The target is the bacterial protein azurin.

Target sequence: MIGRHMKAASLALLAIAATALGCSRNVAPPKVVEITGDDFMKFSVTSFDAKPGQKVIVRLKNIGELPKEATAHNWVLLAKEAYTPKFVELGMPHPERDYIAFEQEFYVLAKTKLLGPGESDSVTFTAPGVPGAYDYVCTFPEHYAGGMKGVMTVRQ

Starting binder: QDNKVKKEIIEKSKEYRKFLVKLNQGELNAEEVKEILNDAKESYEELLEKGPKTPMDKLYLKTLLVQIRMYTISYEEVKEKEQ

Folding the sequences together gives this model.
């Protein structure tokens, strides 16, 4: 009486587990990337992977102590078509736009605010479908030249 | 007065950013970093002798203290590489 129903329940549990594994192959889970910026003008994470179409959450924290007049940090992800050195150069005279030139906005895939000391911000985006390397930078003057950059690699 | 101190903060901040660019490019030796560190310490001592009173003075003091810490770390790292 009870034994056949218990075995059927066990098979249903196995089927649920197999279905869950199959579903995970079709949809990558959200990726959370925690990144700090510091008083050495460095990101704590300079490389990470994402799958095409994966939901990504970047959490930036400025762990520096320098006042915002001296340093501020953002995280700005660029399209593959962007020429990163020129993007940064053209943004420098635009503090009112977080150092992003209006005509360069087309290349921005995702960005945080500029952060003063101890501040945090998050951005949620969908990783591009095209595999390859996608640069990210801080746009505050001299920070990119000082090495405040990294790469999101989109790959299966 | 506050405008003068604000200009000093801006100038010290530009110097620090340019320093970090050169450091990242491997263009500084230990003696050069030590000279920069000593200059920052002199600015700090001058501010202490003057007696920091305003919020802007205290901001300048904090800026110099943080930069001195960063210059000290940088000096030690560059010196270690030269050995």
């Amino acid at each position: 009486m009870i034994g056949r129903h218990m075995k059927a329940a066990s098979l249903a549990l196995l089927a649920i587990a197999a279905t869950a594994l199959g579903c995970s192959r079709n949809v990558a889970p959200p990726k959370v990337v925690e990144i700090t910026g510091d008083d050495f003008m460095k990101f704590s994470v300079t490389s990470f992977d994402a799958k095409p179409g994966q939901k990504v959450i970047v959490r930036l924290k400025n762990i520096g102590e320098l006042p915002k007049e001296a340093t501020a940090h953002n995280w700005v992800l660029l399209a593959k078509e962007a020429y990163t050195p020129k993007f940064v150069e053209l943004g420098m005279p635009h503090p009112e736009r977080d150092y992003i030139a209006f005509e360069q906005e087309f290349y921005v895939l995702a960005k945080t605010k500029l952060l003063g000391p101890g501040e945090s911000d998050s951005v949620t985006f969908t990783a591009p479908g095209v595999p390859g390397a996608y640069d990210y930078v801080c746009t505050f003057p001299e920070h990119y030249a000082g090495g405040m950059k990294g790469v999101m690699t989109v790959r299966q | 007065q506050d405008n003068k101190v604000k200009k000093e903060i801006i100038e010290k901040s530009k110097e620090y950013r340019k320093f970090l660019v050169k450091l990242n490019q491997g263009e500084l030796n230990a003696e050069e970093v030590k000279e920069i560190l000593n200059d920052a310490k002199e600015s700090y001592e001058e501010l202490l002798e003057k007696g920091p009173k305003t919020p802007m003075d205290k901001l300048y003091l904090k800026t110099l203290l943080v930069q001195i810490r960063m210059y000290t770390i940088s000096y030690e790292e560059v010196k270690e590489k030269e050995q």

All structures and binding effects described here were predicted by computation, and none was measured in a laboratory.

The first step was S13->G, in binder helix 1, where serine had rested against target A70. The predicted binding outlook was positive, and the variant became the parent. Glycine only grazed A70, while binder K6 gained contact with target E69 and binder R17 with target H143. Binder M70 lost target D39. Removing the side chain probably let the helix settle closer to the target loop.

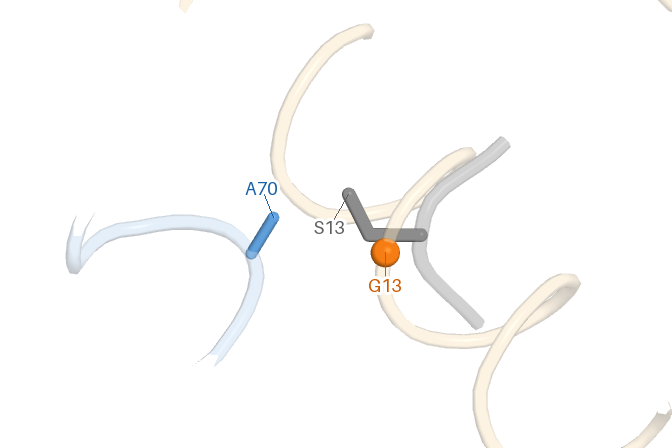
S13->G beside target A70, with the old side chain gray, the new one orange and target residues blue. Dashes in these pictures mark polar contacts in a single prediction; some don't hold up in repeat predictions, and the text doesn't count them.

The next step combined R17->Y and Q25->L in helix 1 with I73->Y and S74->P in helix 3. R17 had touched target M41, F140 and H143, formed a salt bridge with E142, and hydrogen-bonded to the backbone of A70 and P141. I73 had met target F40, while Q25 and S74 skimmed target A145 and F40, respectively. Against the parent, the variant lost heavily on predicted affinity. It had no reliable placement; losing the arginine's network or putting proline in a helix could each have contributed.

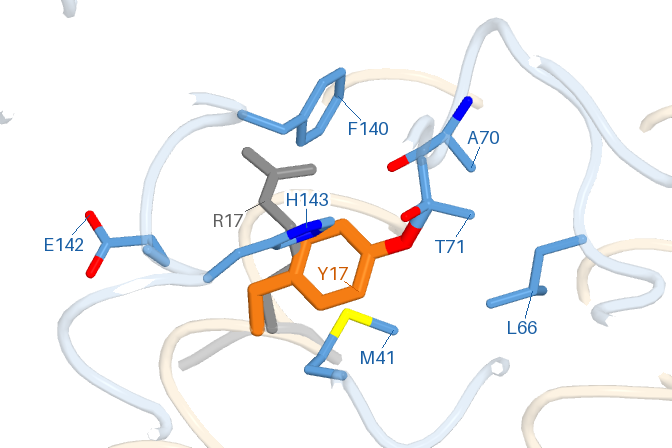
R17->Y with target M41, A70, F140, E142 and H143.

N24->K replaced a helix 1 asparagine that hydrogen-bonded to the backbone of target G146. According to the model, it greatly diminished binding. The binder adopted a different pose, with lysine against target P93, suggesting that the hydrogen bond had helped position this parent.

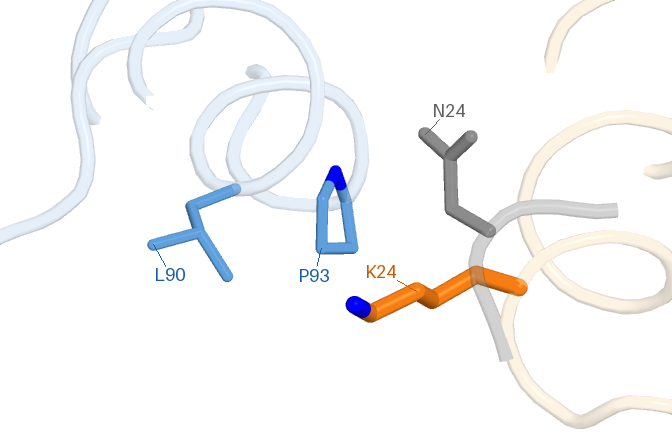
N24->K near target L90 and P93, with the old binder overlaid on the new pose.

K6->R, Y16->F, R17->Y and L59->F came together. Binder K6 had touched target E69, and L59, in helix 3, target P67. Y16 had lain against target L66 and hydrogen-bonded to the D39 backbone, while R17 held its network around target E142. Predicted binding was much weaker than the parent's. No dependable complex emerged, perhaps because two sources of backbone hydrogen bonds changed at once.

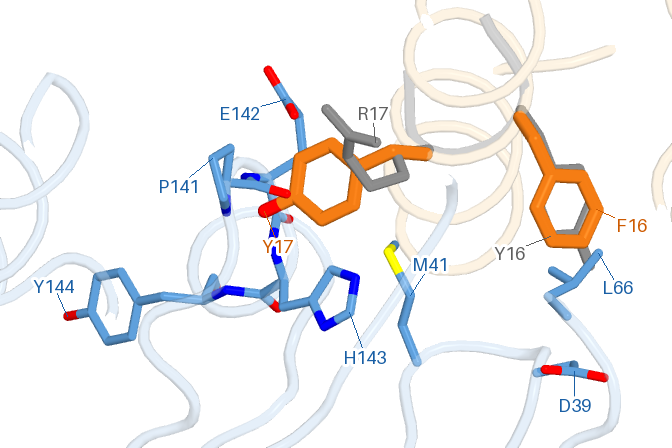
R17->Y and Y16->F near target D39, M41, L66 and E142, with the variant overlaid on the earlier pose.

L59->E changed only the leucine beside target P67. Taken on its own, it appeared to disfavor binding in the model. Glutamate still reached P67, but a charged group probably suited the nonpolar ring poorly, especially with acidic target E69 nearby.

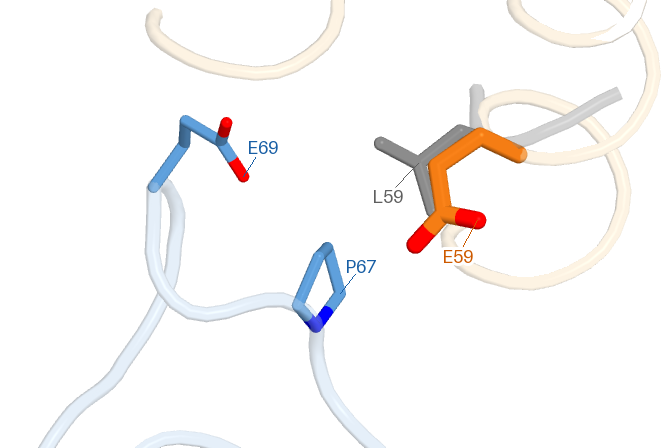
L59->E with target P67 and E69.

R69->K and M70->Y altered helix 3, where arginine had formed a salt bridge with target E65 and methionine had touched target F40. The computed outlook was positive, and both substitutions were carried forward. Lysine kept the bridge, while tyrosine contacted target D39, F40 and L66 and hydrogen-bonded to D39. Binder R17 lost target M41, and binder I73 lost target F40. A ring with a polar tip plausibly suited this partly hydrophobic, partly acidic patch, though neither substitution was tested alone.

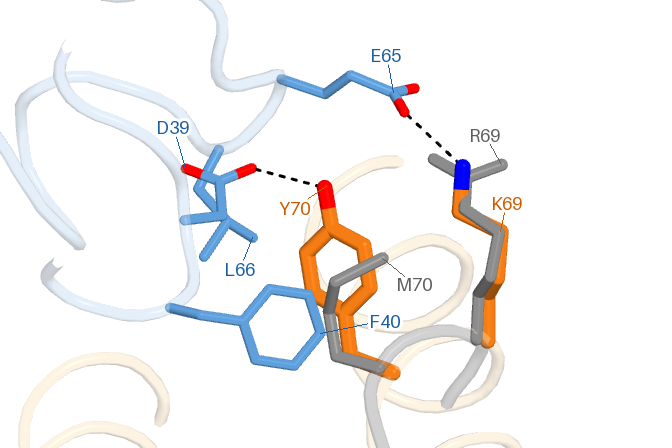
M70->Y and R69->K with target D39, F40, E65 and L66.

The following step made E8->K, N24->K and Q25->F in helix 1, and A30->S in helix 2. Binder E8 and A30 had no lasting target contact, N24 bonded to the target G146 backbone, and Q25 brushed target A145. The variant beat the parent on predicted affinity and replaced it. K24 now lay against G146, F25 remained peripheral, and binder R17 regained target M41. The contacts did not clearly explain the gain, but the effect of N24->K evidently depended on the surrounding sequence.

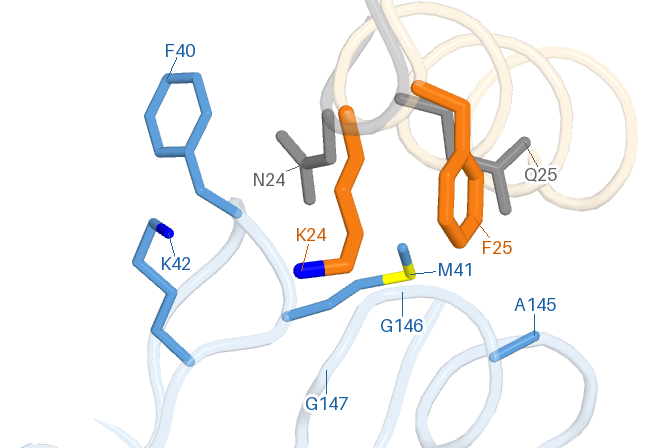
N24->K and Q25->F near target A145, G146 and G147.

K6->L, Y16->L, F25->I and L59->I replaced binder residues that had contacted target E69, D39 and L66, A145, and P67, respectively. The model indicated sharply diminished binding. L6 and I59 kept their partners, but L16 lost the hydrogen bond and scarcely reached L66, and I25 lost contact. Binder K18 also lost its salt bridge to target E142, and binder V21 and K24 left target A145 and G146. Losing the tyrosine may have loosened helix 1.

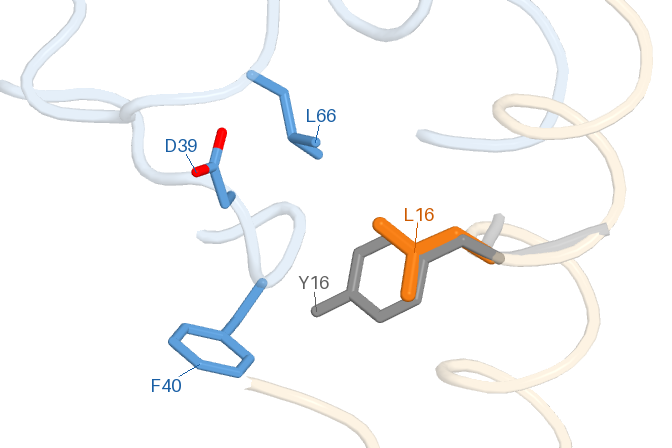
Y16->L with target D39, F40 and L66.

Y16->T then changed that tyrosine alone, which had spanned target L66 and the D39 backbone. The prediction was weaker binding than the parent's. Threonine made no such hydrogen bond and only grazed L66, probably because it was too short for either job.

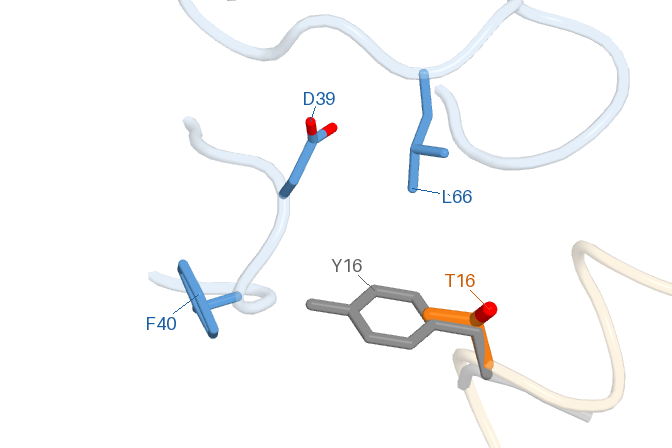
Y16->T with target D39, F40 and L66.

I10->L, R17->Y, L20->F and Y70->W followed. Binder I10 had skimmed target E69, R17 had centered on target E142, L20 had covered target F40 and M41, and Y70 had bonded to target D39. Together they appeared to disfavor modelled binding strongly. L10 reached target F140, Y17 bonded to the target G146 backbone instead, and F20 and W70 retained only F40. Three larger aromatic side chains may have crowded the interface.

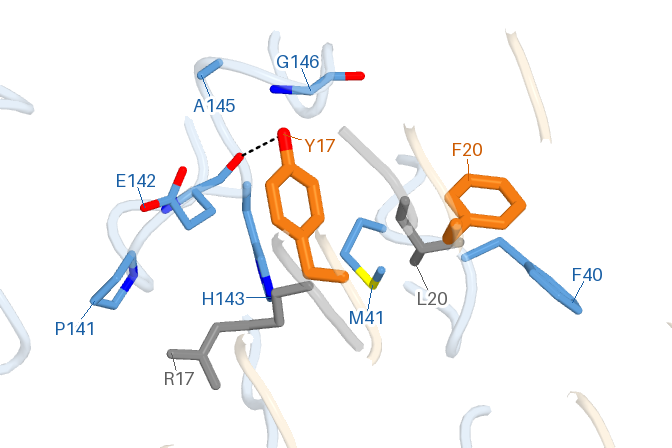
R17->Y and L20->F near target F40, M41, E142 and G146.

R17->N shortened the residue that bridged to target E142 and bonded to the A70 and P141 backbone. Its predicted outlook was neutral, and the parent stayed. Asparagine kept only contacts with M41 and E142. Binder K18 lost its salt bridge too, while binder I9 gained target E69. The arginine's network apparently contributed less than its extent suggested, perhaps because burying charged groups costs them their water.

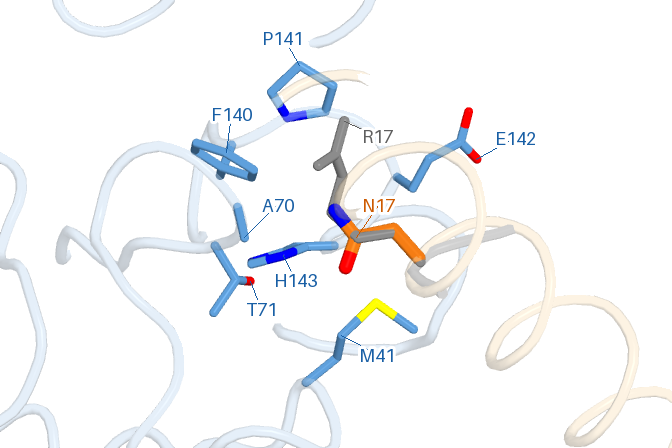
R17->N with target M41, A70, P141 and E142.

G13->S and Y70->F changed the glycine near target A70 and the tyrosine bonded to target D39. Against the parent, the variant lost badly on computed affinity. Serine pressed against A70 again, while phenylalanine kept target D39 and F40 but lost L66 and the hydrogen bond. The first step suggested that serine bore some of the cost, and the missing hydroxyl may have added to it.

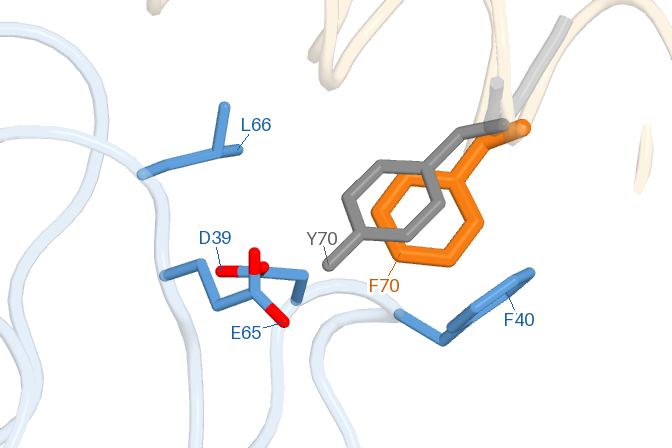
Y70->F with target D39, F40, E65 and L66.

Next came I10->H, L20->M, K24->F and T63->Y. Binder I10 had been marginal at target E69, L20 had met target F40 and M41, K24 target G146, and T63, in helix 3, target P67. By the model's account, binding fell steeply. The pose changed, with M20 and F24 both reaching target M92, and Y63 meeting target L66 and A70. The new rings may have favored a different fit.

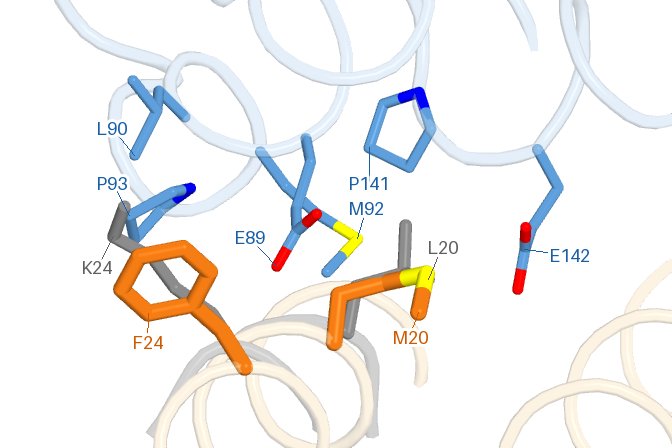
K24->F and L20->M near target L90, M92, P93 and E142, with the old binder overlaid on the new pose.

K24->R, L59->T, L65->E and Y70->L were made together. Binder K24 had touched target G146, L59 target P67, and Y70 target D39, F40 and L66, while L65 had no lasting partner. Predicted binding was essentially unchanged, so the parent stood. R24 bonded to the target A145 backbone but approached the like charge of K149. T59 kept P67, and L70 kept all three partners without a hydrogen bond. Binder K62 gained a salt bridge to target E65, and binder I73 regained target F40. The tyrosine's hydroxyl thus seemed dispensable when packing survived and other contacts compensated.

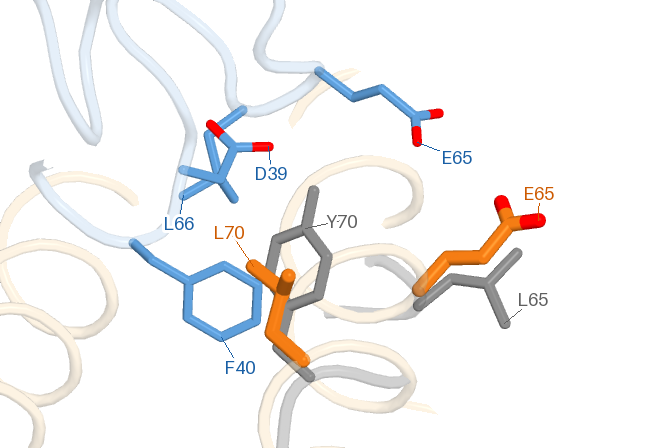
Y70->L and L65->E with target D39, F40, E65 and L66.

I10->T, Y16->A, K69->L and Y70->H replaced the binder's light contact with target E69, its salt bridge to target E65, and both tyrosines bonded to target D39. As a set, they appeared strongly unfavorable to computed binding. The binder shifted pose, H70 moved to target M92 and E142, and L69 touched nothing consistently. Too little probably remained to hold the original arrangement.

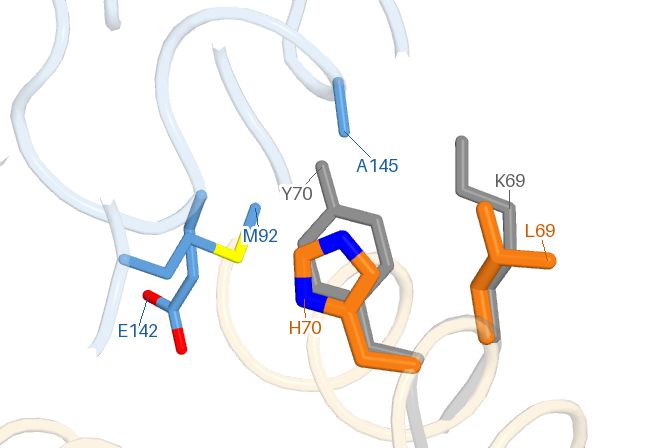
Y70->H and K69->L with target M92, E142 and A145, with the old binder overlaid on the new pose.

R17->G and K62->L removed the arginine at target E142 and a helix 3 lysine that skimmed target E65. The predicted outlook was neutral, and neither was kept. Both new residues made only faint contacts, and binder I9 again gained target E69. This supported the inference that position 17 tolerated small residues, whereas every variant with tyrosine there had fared poorly, albeit alongside other substitutions.

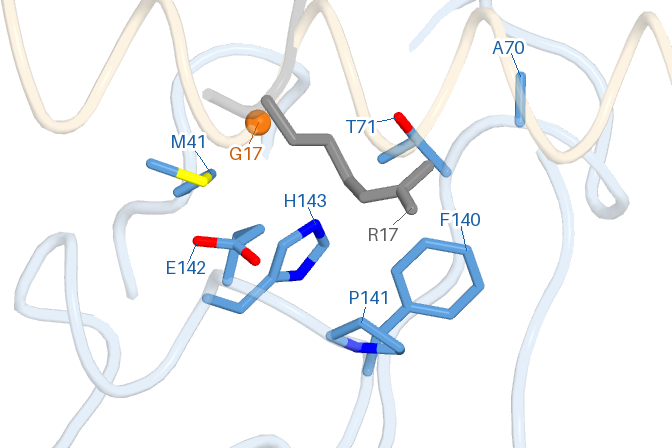
R17->G with target M41, A70, P141 and E142.

Another step combined I9->G, K24->R, V66->T and Y70->K. Binder I9 had brushed target P67, E69 and A70, K24 had met target G146, V66 target E65 and L66, and Y70 the patch around target F40. The variant lost to the parent by a wide margin on predicted affinity. It could not be placed reliably. Since R24 had been tolerated earlier, likelier causes were added polarity at binder positions 66 and 70 or a helix weakened by glycine.

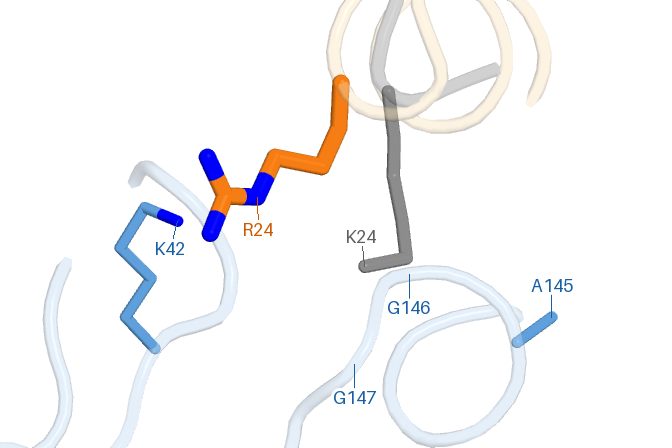
K24->R near target K42, A145 and G146, with the variant overlaid on the earlier pose.

K18->L replaced a helix 1 lysine that formed a salt bridge with target E142. The model suggested no real effect on binding, and the parent remained. Leucine still touched E142, so the bridge probably added little.

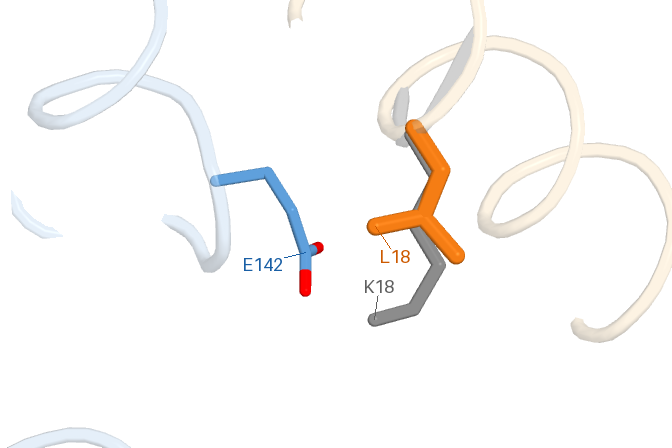
K18->L beside target E142.

The best design carried E8->K, S13->G, N24->K, Q25->F, A30->S, R69->K and M70->Y. It had a confidently modelled interface and was predicted to bind far better than the starting binder.

Final binder: QDNKVKKKIIEKGKEYRKFLVKLKFGELNSEEVKEILNDAKESYEELLEKGPKTPMDKLYLKTLLVQIKYYTISYEEVKEKEQ

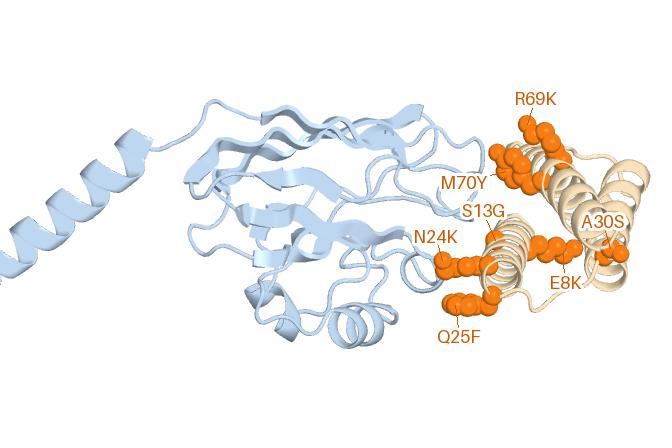
The final complex, with the target pale blue, the binder pale orange and side chains that differ from the start as orange spheres.

The predictions favored a binder whose helices 1 and 3 cover the target's loop residues D39 to M41 and E65 to A70. In helix 1, they preferred glycine at 13, leaving room for target A70, and tyrosine at 16, reaching target L66 and the D39 backbone. Binder L20 covered target F40 and M41, and changed only in variants that fared poorly. In helix 3, they favored an uncharged residue at 59 against target P67, and tyrosine at 70, or possibly leucine, spanning target D39, F40 and L66. The best design also kept binder V66 against target L66 and a positive charge at 69 for target E65.

The salt bridges from binder 17 and 18 to target E142 appeared optional, and lysine at 24 depended on context. The predictions argued against shortening Y16 or placing an acid at 59 and, less certainly because these came in combinations, against bulky aromatics at 17, 20 or 24 and polar replacements at 66 and 70 together.